Recognition of a Streptomyces oxidoreductase domain protein by an antibody Fv

The target was an oxidoreductase C-terminal domain-containing protein from Streptomyces, possibly a single domain of it.

Target sequence: MPGNTLTLRGTSGGGDGWSVCRLRGDRLTAVLAVDRPRDLAQARRLITAATPVDPGRIADPDAPLKTAARAAVGEAVGAV

The site combined a glycine-rich loop, a charged stretch leading into a helix, and a nearby proline-containing segment.

Starting Fv: VH: EVQLVESGGGLVQPGGSLRLSCAASGFTFSLYKMNWVRQAPGKGLEWVGFIRSKEYGETTEYSTSVKGRFTISRDNSKNTLYLQMNSLRAEDTAVYYCARSKSGKGFVFWGQGTLVTVSS VL: DIQMTQSPSSLSASVGDRVTITCRASSSLDSIHWYQQKPGKAPKLLIYDTSSLQSGVPSRFSGSGSGTDYTLTISSLQPEDFATYYCQQDAYPPYTFGQGTKLEIK

Co-folded model of the target and the binder:
């Protein structure tokens, strides 16, 4: 059964900023972001649209969060 | 406060090597992704590469112009960022800056730069 | 690689003028940053995330835009604003800067 997964992006403890993404299966369900405004904006769009995501792609803090989307190739990189 | 100080620049012949250092203070160095940016005389800014924080394995990314010739490293015990430059070319002549970045918030802190001149 | 193209490459203006500099990205972005650089100095961040003012930057500076088209505006040019301005994307490595816009006194 898919459960909730919490995935950290960035550096907890205040370095590069950070965000935590909650996933249920292949859906992003919540985000908390500190000093990562692009993560907040992109996550809200993915959550609102219920866009399927690649959970493994969520964890890379230096890739735009939107590139985790499966149903669409993101703006530049796509869902690898 | 936050300070970044580059050193190690100088005159070097084409094909030569040089190592730059960036001494960091005023923040917990190991928590930050660090960047090198260069500027050829009279030209614009060019990103050289970055090294990720300790939590992300200190992995690196490079611009295509330097990939395979330059290596970024860090020594977190000395709060120092390094740029090893090999197989230097005339077009590598530039002022080299180190910069601290925060994702989506730009490069707030820069060093003063160190000049590298690659010339016969 | 995402190319950032600034326009104009240079601009002459007078104190008190309203100045607009544009930056076009070769692919859609969520946001960009703007830097000011004076001769012999390191760049200074002015605007991050398209429109947010960096601490200590005067309110006459503003930024806007989305997608591929971004602008920096100086509402009333001051003598200390004569410098070179760069836009930058830091979303997709390799990170890239625009070629610069040199703002000169008329």
């Amino acid at each position: 059964m898919p459960g909730n997964t919490l995935t950290l992006r960035g550096t907890s403890g205040g370095g590069d900023g950070w965000s935590v993404c909650r996933l249920r299966g292949d859906r992003l369900t919540a985000v908390l972001a500190v000093d990562r405004p692009r993560d907040l904006a992109q996550a809200r769009r993915l959550i609102t649209a219920a866009t399927p995501v690649d959970p493994g792609r969520i964890a890379d803090p230096d890739a735009p969060l939107k590139t985790a989307a499966r149903a669409a190739v993101g703006e530049a990189v796509g869902a690898v | 406060e936050v300070q970044l100080v580059e050193s190690g620049g100088g005159l070097v012949q084409p094909g030569g090597s040089l190592r730059l250092s960036c001494a960091a203070s005023g923040f917990t160095f190991s928590l930050y992704k660090m960047n090198w940016v260069r500027q050829a005389p009279g030209k614009g800014l060019e990103w050289v590469g970055f090294i990720r924080s300790k939590e992300y394995g200190e992995t690196t990314e490079y611009s295509t112009s330097v990939k395979g010739r330059f290596t970024i490293s860090r020594d977190n015990s000395k709060n120092t960022l390094y740029l090893q430059m090999n197989s230097l070319r005339a077009e590598d002549t530039a002022v080299y800056y180190c910069a601290r970045s925060k994702s989506g918030k730009g490069f707030v802190f820069w060093g003063q730069g160190t000049l590298v001149t690659v010339s016969s | 690689d995402i190319q950032m193209t600034q326009s104009p490459s240079s601009l002459s203006a007078s104190v008190g003028d309203r100045v607009t500099i544009t930056c076009r990205a070769s692919s859609s972005l969520d946001s960009i940053h703007w830097y000011q650089q004076k001769p012999g100095k390191a760049p200074k961040l002015l605007i991050y995330d398209t429109s947010s003012l960096q601490s200590g930057v005067p309110s006459r500076f503003s930024g806007s835009g989305s997608g591929t088209d971004y602008t920096l505006t100086i509402s009333s040019l001051q003598p200390e604003d004569f410098a070179t301005y760069y836009c930058q994307q830091d979303a997709y490595p390799p990170y890239t800067f625009g070629q610069g816009t040199k703002l000169e006194i008329k």

Residues are numbered sequentially along each chain, without a standard antibody scheme. All structures and effects on binding were computed by a predictive model, and none was measured.

1. The first mutant combined heavy-chain p.Leu31Val, p.Tyr56Phe and p.Ser101Asn with light-chain p.Asp49Gln. Leu31 had contacted target Thr11, Tyr56 had lain against Gly10 and Pro61, Ser101 had grazed Asp16, and Asp49 had rested on Pro37. The set was predicted to underperform the starting design, which remained the current lead. No reliable pose emerged, and the loss could not be assigned to one substitution.

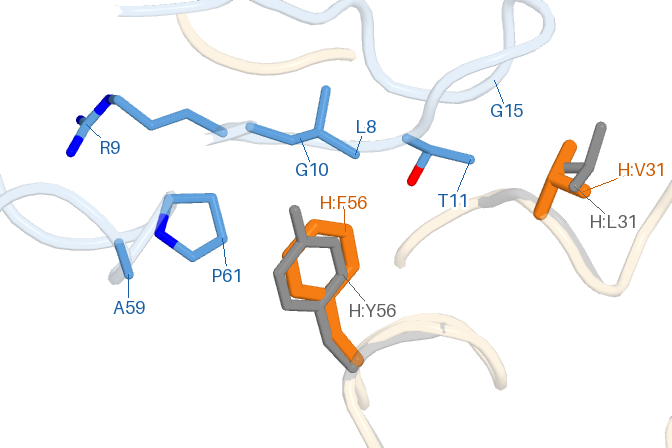
Heavy-chain p.Tyr56Phe and p.Leu31Val are overlaid on the earlier pose, with old side chains gray, new ones orange, and target residues, including Gly10, Thr11 and Pro61, blue. Only one of the repeated predictions is pictured each time, with dashes for its possible hydrogen bonds; the text goes by what most predictions agree on, which may be fewer bonds.

2. Heavy-chain p.Tyr32His changed a CDR-H1 ring that lay against target Gly15. Relative to the current lead, the mutant was expected to bind worse. Its placement was uncertain, so the contacts could not explain why histidine fared poorly in this background.

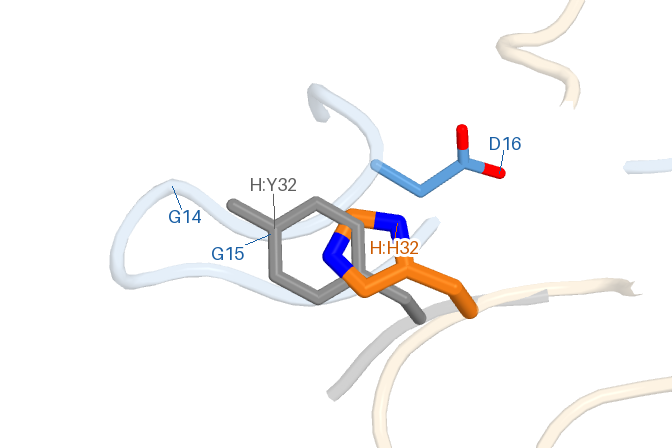
Heavy-chain p.Tyr32His is shown with target Gly14, Gly15 and Asp16.

3. Light-chain p.Tyr92Asp replaced the CDR-L3 ring resting on target Pro64. Predicted engagement with the target faded. No dependable pose was found, but a small carboxylate would plausibly cover proline less well than an aromatic face.

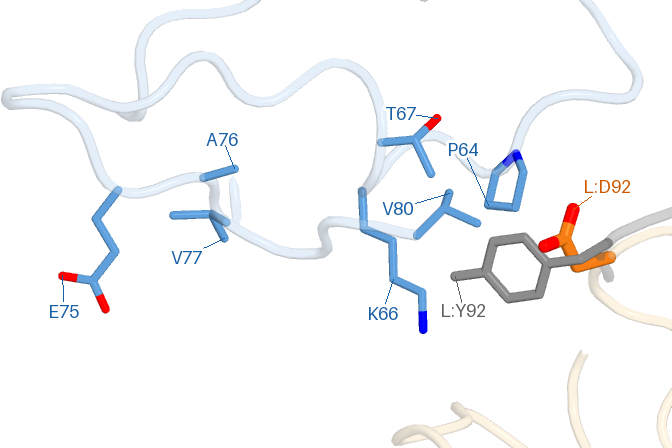
Light-chain p.Tyr92Asp is shown near target Pro64, Lys66 and Thr67.

4. Heavy-chain p.Tyr32Leu and p.Ser101Ala altered the residues that met target Gly15 and brushed Asp16, respectively. The modelled grip tightened, and this mutant became the current lead. Leu32 nestled against target Gly14 and Asp16, Ala101 stayed peripheral, and heavy-chain Arg100 gained a hydrogen bond to the Gly15 backbone. The pair may have improved the fit around the glycine-rich loop.

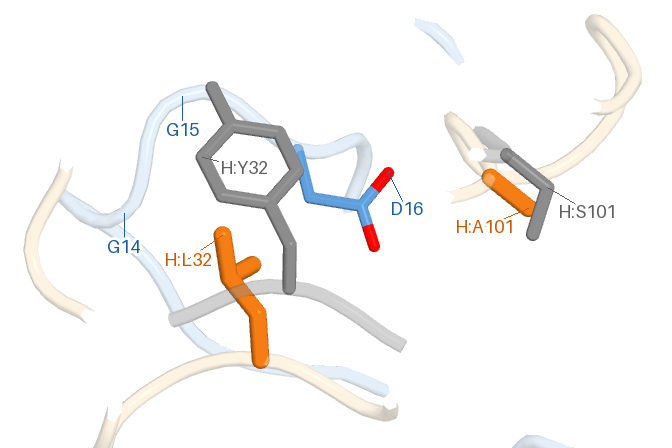
Heavy-chain p.Tyr32Leu and p.Ser101Ala are shown with target Gly14, Gly15 and Asp16.

5. Heavy-chain p.Phe50Leu and light-chain p.Asp90Leu replaced a ring touching target Asp62 and a carboxylate paired with Arg38. The predicted outcome was a large loss of binding. No trustworthy pose resulted, and either the missing ring or the missing charge could have contributed.

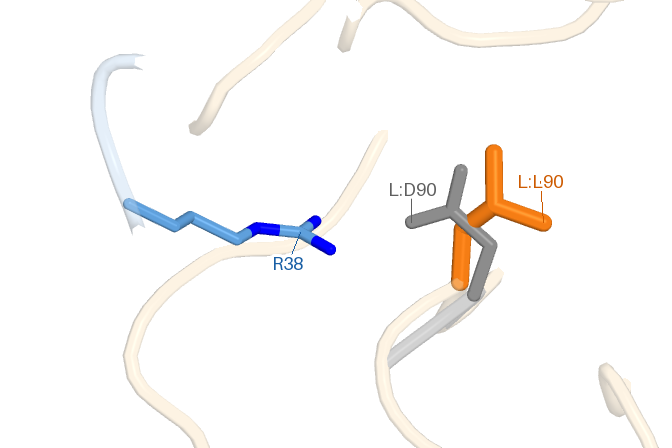
Light-chain p.Asp90Leu is overlaid on the earlier pose beside target Arg38.

6. Heavy-chain p.Ala101Pro accompanied light-chain p.Asp30Tyr. Ala101 had skimmed target Asp16, while Asp30 had formed a hydrogen bond with Gln42 and a salt bridge with Lys66. The pair was computed to fall far short of the current lead. Its position was unresolved; proline may have distorted CDR-H3, and tyrosine could not supply the salt bridge.

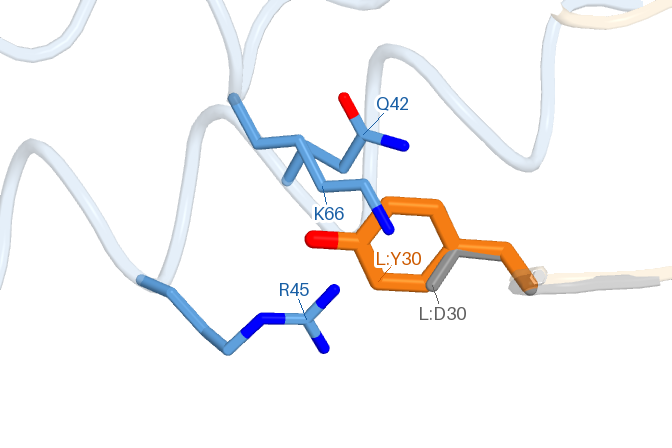
Light-chain p.Asp30Tyr is overlaid on the earlier pose with target Gln42, Arg45 and Lys66.

7. Heavy-chain p.Leu32Asn, p.Glu55Tyr and p.Tyr56Trp were combined with light-chain p.Asp30Tyr. Leu32 had touched target Gly14 and Asp16, Glu55 had hydrogen-bonded to Thr11, Tyr56 had engaged Leu8, Gly10 and Pro61, and Asp30 had held Gln42 and Lys66. Relative to the current lead, binding was predicted to be much worse. Without a credible pose, crowding in CDR-H2 could not be distinguished from lost polar contacts.

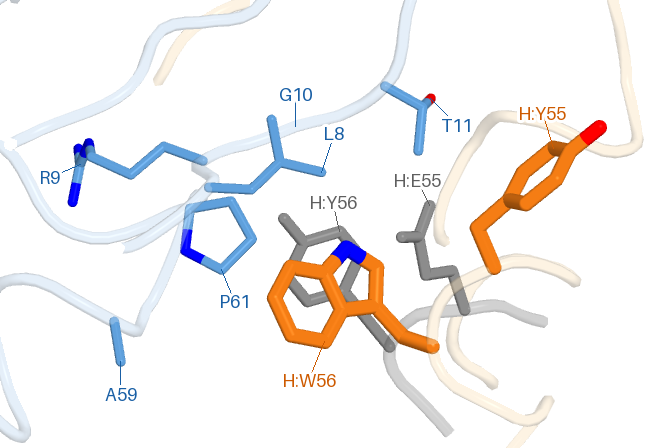
Heavy-chain p.Tyr56Trp and p.Glu55Tyr are shown near target Leu8, Gly10, Thr11 and Pro61.

8. Heavy-chain p.Tyr56Ile replaced the CDR-H2 residue that hydrogen-bonded to the backbone of target Leu8 and Gly10 and lay against Gly10 and Pro61. Modelled engagement faded sharply. The mutant could not be placed reliably, but isoleucine lacks both the flat ring and the hydroxyl, which probably explained the loss.

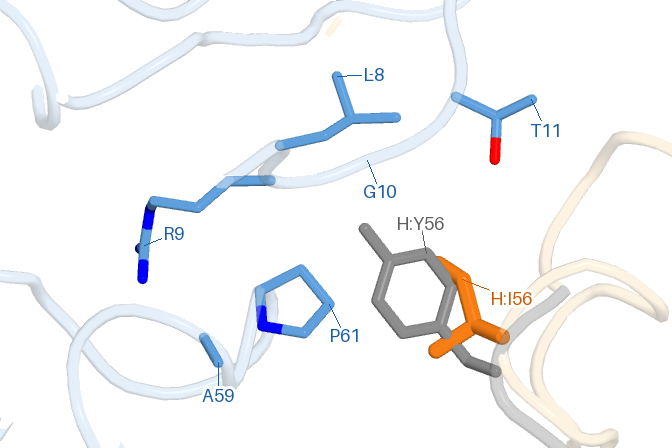
Heavy-chain p.Tyr56Ile is overlaid on the earlier pose near target Leu8, Gly10 and Pro61.

9. Heavy-chain p.Gly104Gln added a side chain at a CDR-H3 position with no lasting target contact. The predicted grip tightened greatly, and the substitution was carried forward. Gln104 lay against target Arg36 and Arg38, made a main-chain hydrogen bond with the Asp35 backbone, and bonded to the backbone of Arg38 and Asp39 and the Asp39 side chain. An amide that both donates and accepts hydrogen bonds apparently suited this polar start of the helix.

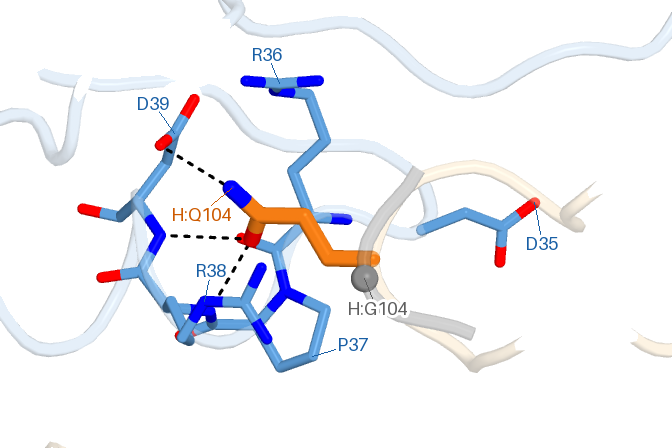
Heavy-chain p.Gly104Gln is shown with target Asp35 through Asp39.

10. Heavy-chain p.Ser103Val replaced a serine that hydrogen-bonded to target Asp16, Asp35 and Arg36 and touched Gly17. The computed outcome was a gain in binding, making this the current lead. Val103 kept its backbone bond to Asp16 and fitted against Asp16, Gly17 and Arg36. Fuller packing seemingly outweighed the lost hydroxyl bonds.

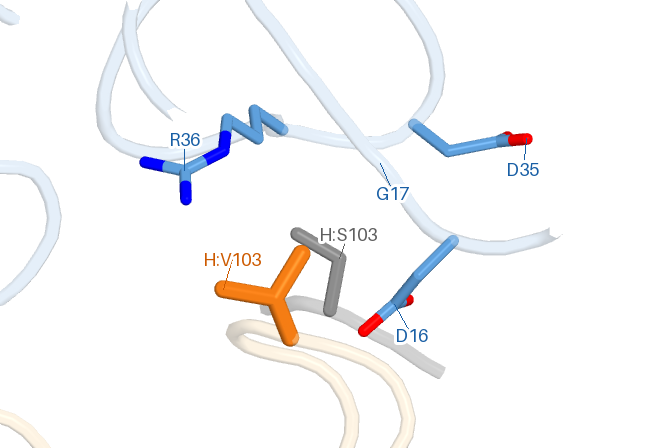
Heavy-chain p.Ser103Val is shown with target Asp16, Gly17, Asp35 and Arg36.

11. Light-chain p.Asp90Glu lengthened the acid paired with target Arg38. It was predicted roughly to match the current lead and was not kept. Glu90 made no persistent contact, but light-chain Asp49 acquired a salt bridge to Arg38, perhaps compensating.

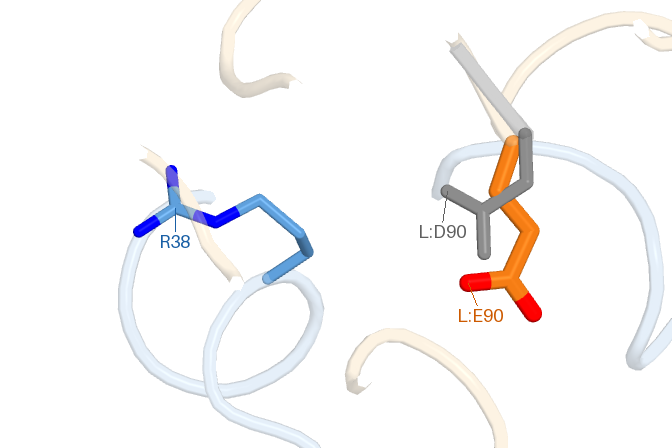
Light-chain p.Asp90Glu is shown with target Arg38.

12. Heavy-chain p.Glu55Asn shortened and neutralized a hydrogen-bond partner of target Thr11. The mutant was expected to bind about as well as the current lead, which stayed unchanged. Asn55 preserved the bond, suggesting that charge was unnecessary there.

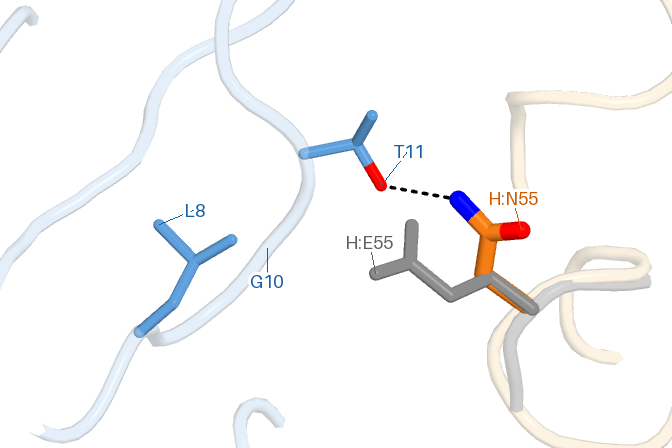
Heavy-chain p.Glu55Asn is shown with target Leu8, Gly10 and Thr11.

13. Heavy-chain p.Lys102Arg and light-chain p.Ser31Thr changed a residue grazing target Asp16 and one hydrogen-bonded to Arg38. Predicted engagement faded markedly. Arg102 remained marginal, and Thr31 touched Arg38 without the bond. Contacts with target Pro37 and a salt bridge to Arg45 also disappeared, suggesting a wider disturbance that either substitution might have caused.

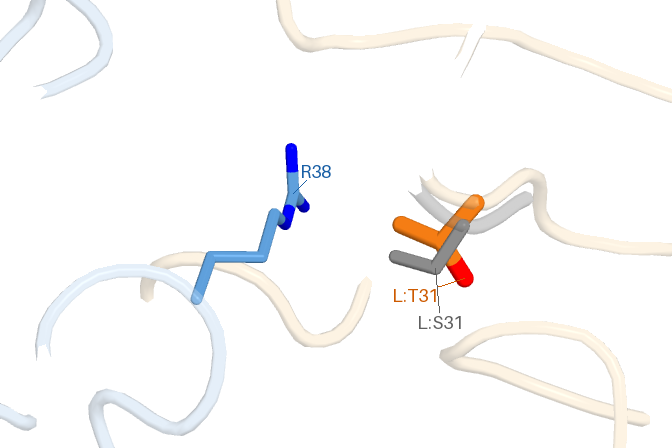
Light-chain p.Ser31Thr is shown with target Arg38.

14. Heavy-chain p.Leu32His, p.Ser53Asp and p.Glu55Asn were joined by light-chain p.Ile32Val. Leu32 had touched target Asp16 and Glu55 had bonded to Thr11, while the other two lacked stable contacts. The modelled grip tightened, and all four entered the current lead. His32 hydrogen-bonded to the backbone of target Gly14, Asp53 and Asn55 both bonded to Thr11, and Val32 made no regular contact. The added bonds plausibly helped, although neither was tested alone. Histidine had fared worse than tyrosine in the second mutant, so its value may have depended on its surroundings.

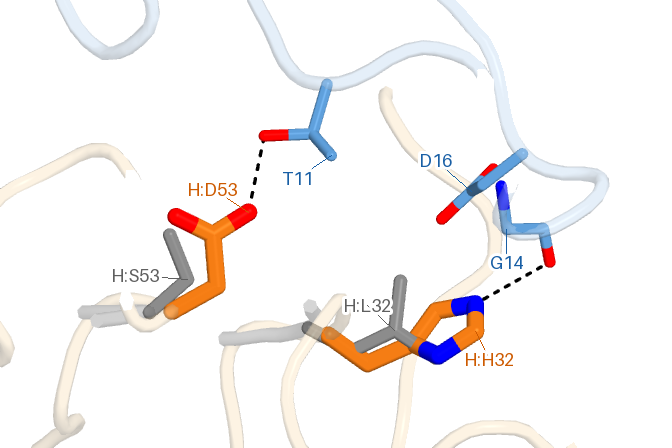
Heavy-chain p.Leu32His and p.Ser53Asp are shown with target Thr11, Gly14 and Asp16.

15. Light-chain p.Asp30Gly removed the CDR-L1 side chain linking target Gln42 and Lys66. The predicted outcome was a loss of binding. Glycine maintained neither contact, which suggested that the carboxylate had been useful beside this basic patch.

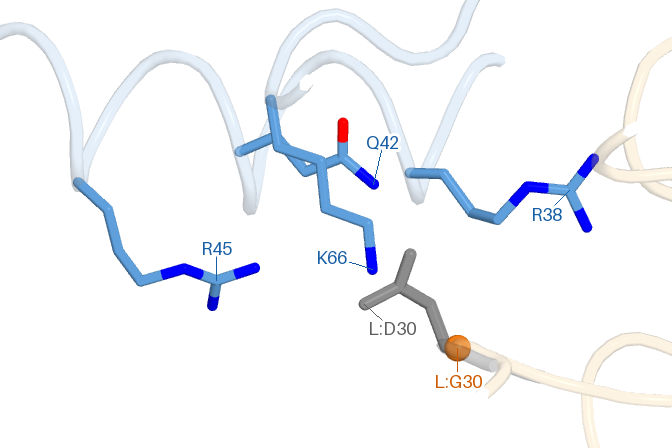
Light-chain p.Asp30Gly is shown with target Arg38, Gln42, Arg45 and Lys66.

16. Heavy-chain p.Gln104Met exchanged the amide engaging target Arg36, Arg38 and Asp39 for a thioether of similar length. It was predicted to underperform the current lead by a wide margin. Met104 only leaned on Arg38, and heavy-chain Lys105 lost its salt bridge to target Asp35. Glutamine's advantage therefore probably depended on hydrogen bonding more than bulk.

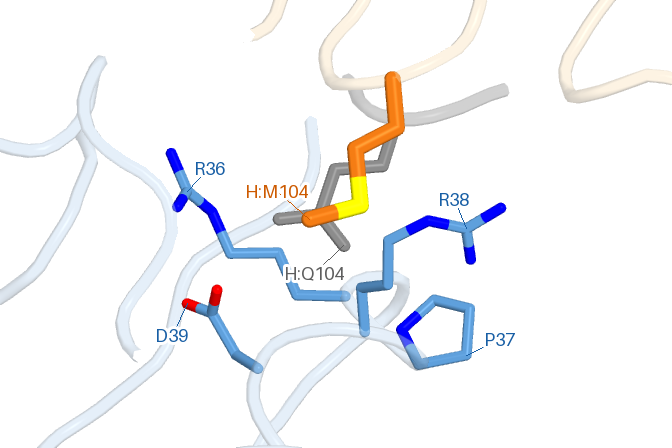
Heavy-chain p.Gln104Met is shown with target Arg36 through Asp39.

The best design was the fourteenth mutant, predicted to bind far better than the starting Fv, with a confidently modelled interface. It carried heavy-chain p.Tyr32His, p.Ser53Asp, p.Glu55Asn, p.Ser101Ala, p.Ser103Val and p.Gly104Gln, together with light-chain p.Ile32Val.

Final Fv: VH: EVQLVESGGGLVQPGGSLRLSCAASGFTFSLHKMNWVRQAPGKGLEWVGFIRDKNYGETTEYSTSVKGRFTISRDNSKNTLYLQMNSLRAEDTAVYYCARAKVQKGFVFWGQGTLVTVSS VL: DIQMTQSPSSLSASVGDRVTITCRASSSLDSVHWYQQKPGKAPKLLIYDTSSLQSGVPSRFSGSGSGTDYTLTISSLQPEDFATYYCQQDAYPPYTFGQGTKLEIK

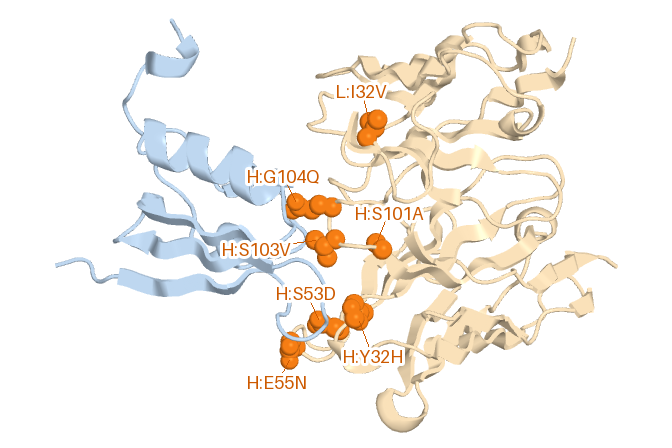
The final complex is shown with the target pale blue, the binder pale orange, and side chains that differ from the start as orange spheres.

The predictions most clearly favored three heavy-chain side chains: glutamine at 104 for hydrogen bonds to target Arg38 and Asp39, a compact nonpolar valine at 103 against Asp16, Gly17 and Arg36, and tyrosine at 56 against Gly10 and Pro61. Polar residues at heavy-chain 32, 53 and 55, facing target Gly14 and Thr11, were favored only as part of a group. Heavy-chain Lys33 and Arg52 paired with target Asp62, and Lys105 with Asp35, but these positions were never varied.

On the light chain, the predictions favored aspartate at 30 for target Gln42 and Lys66, an aromatic ring at 92 over Pro64, and acidic and hydrogen-bonding partners around Arg38. They argued against removing the amide at heavy-chain 104, placing a branched aliphatic residue at heavy-chain 56, stripping the acid from light-chain 30, or trading the light-chain 92 ring for a small charged group.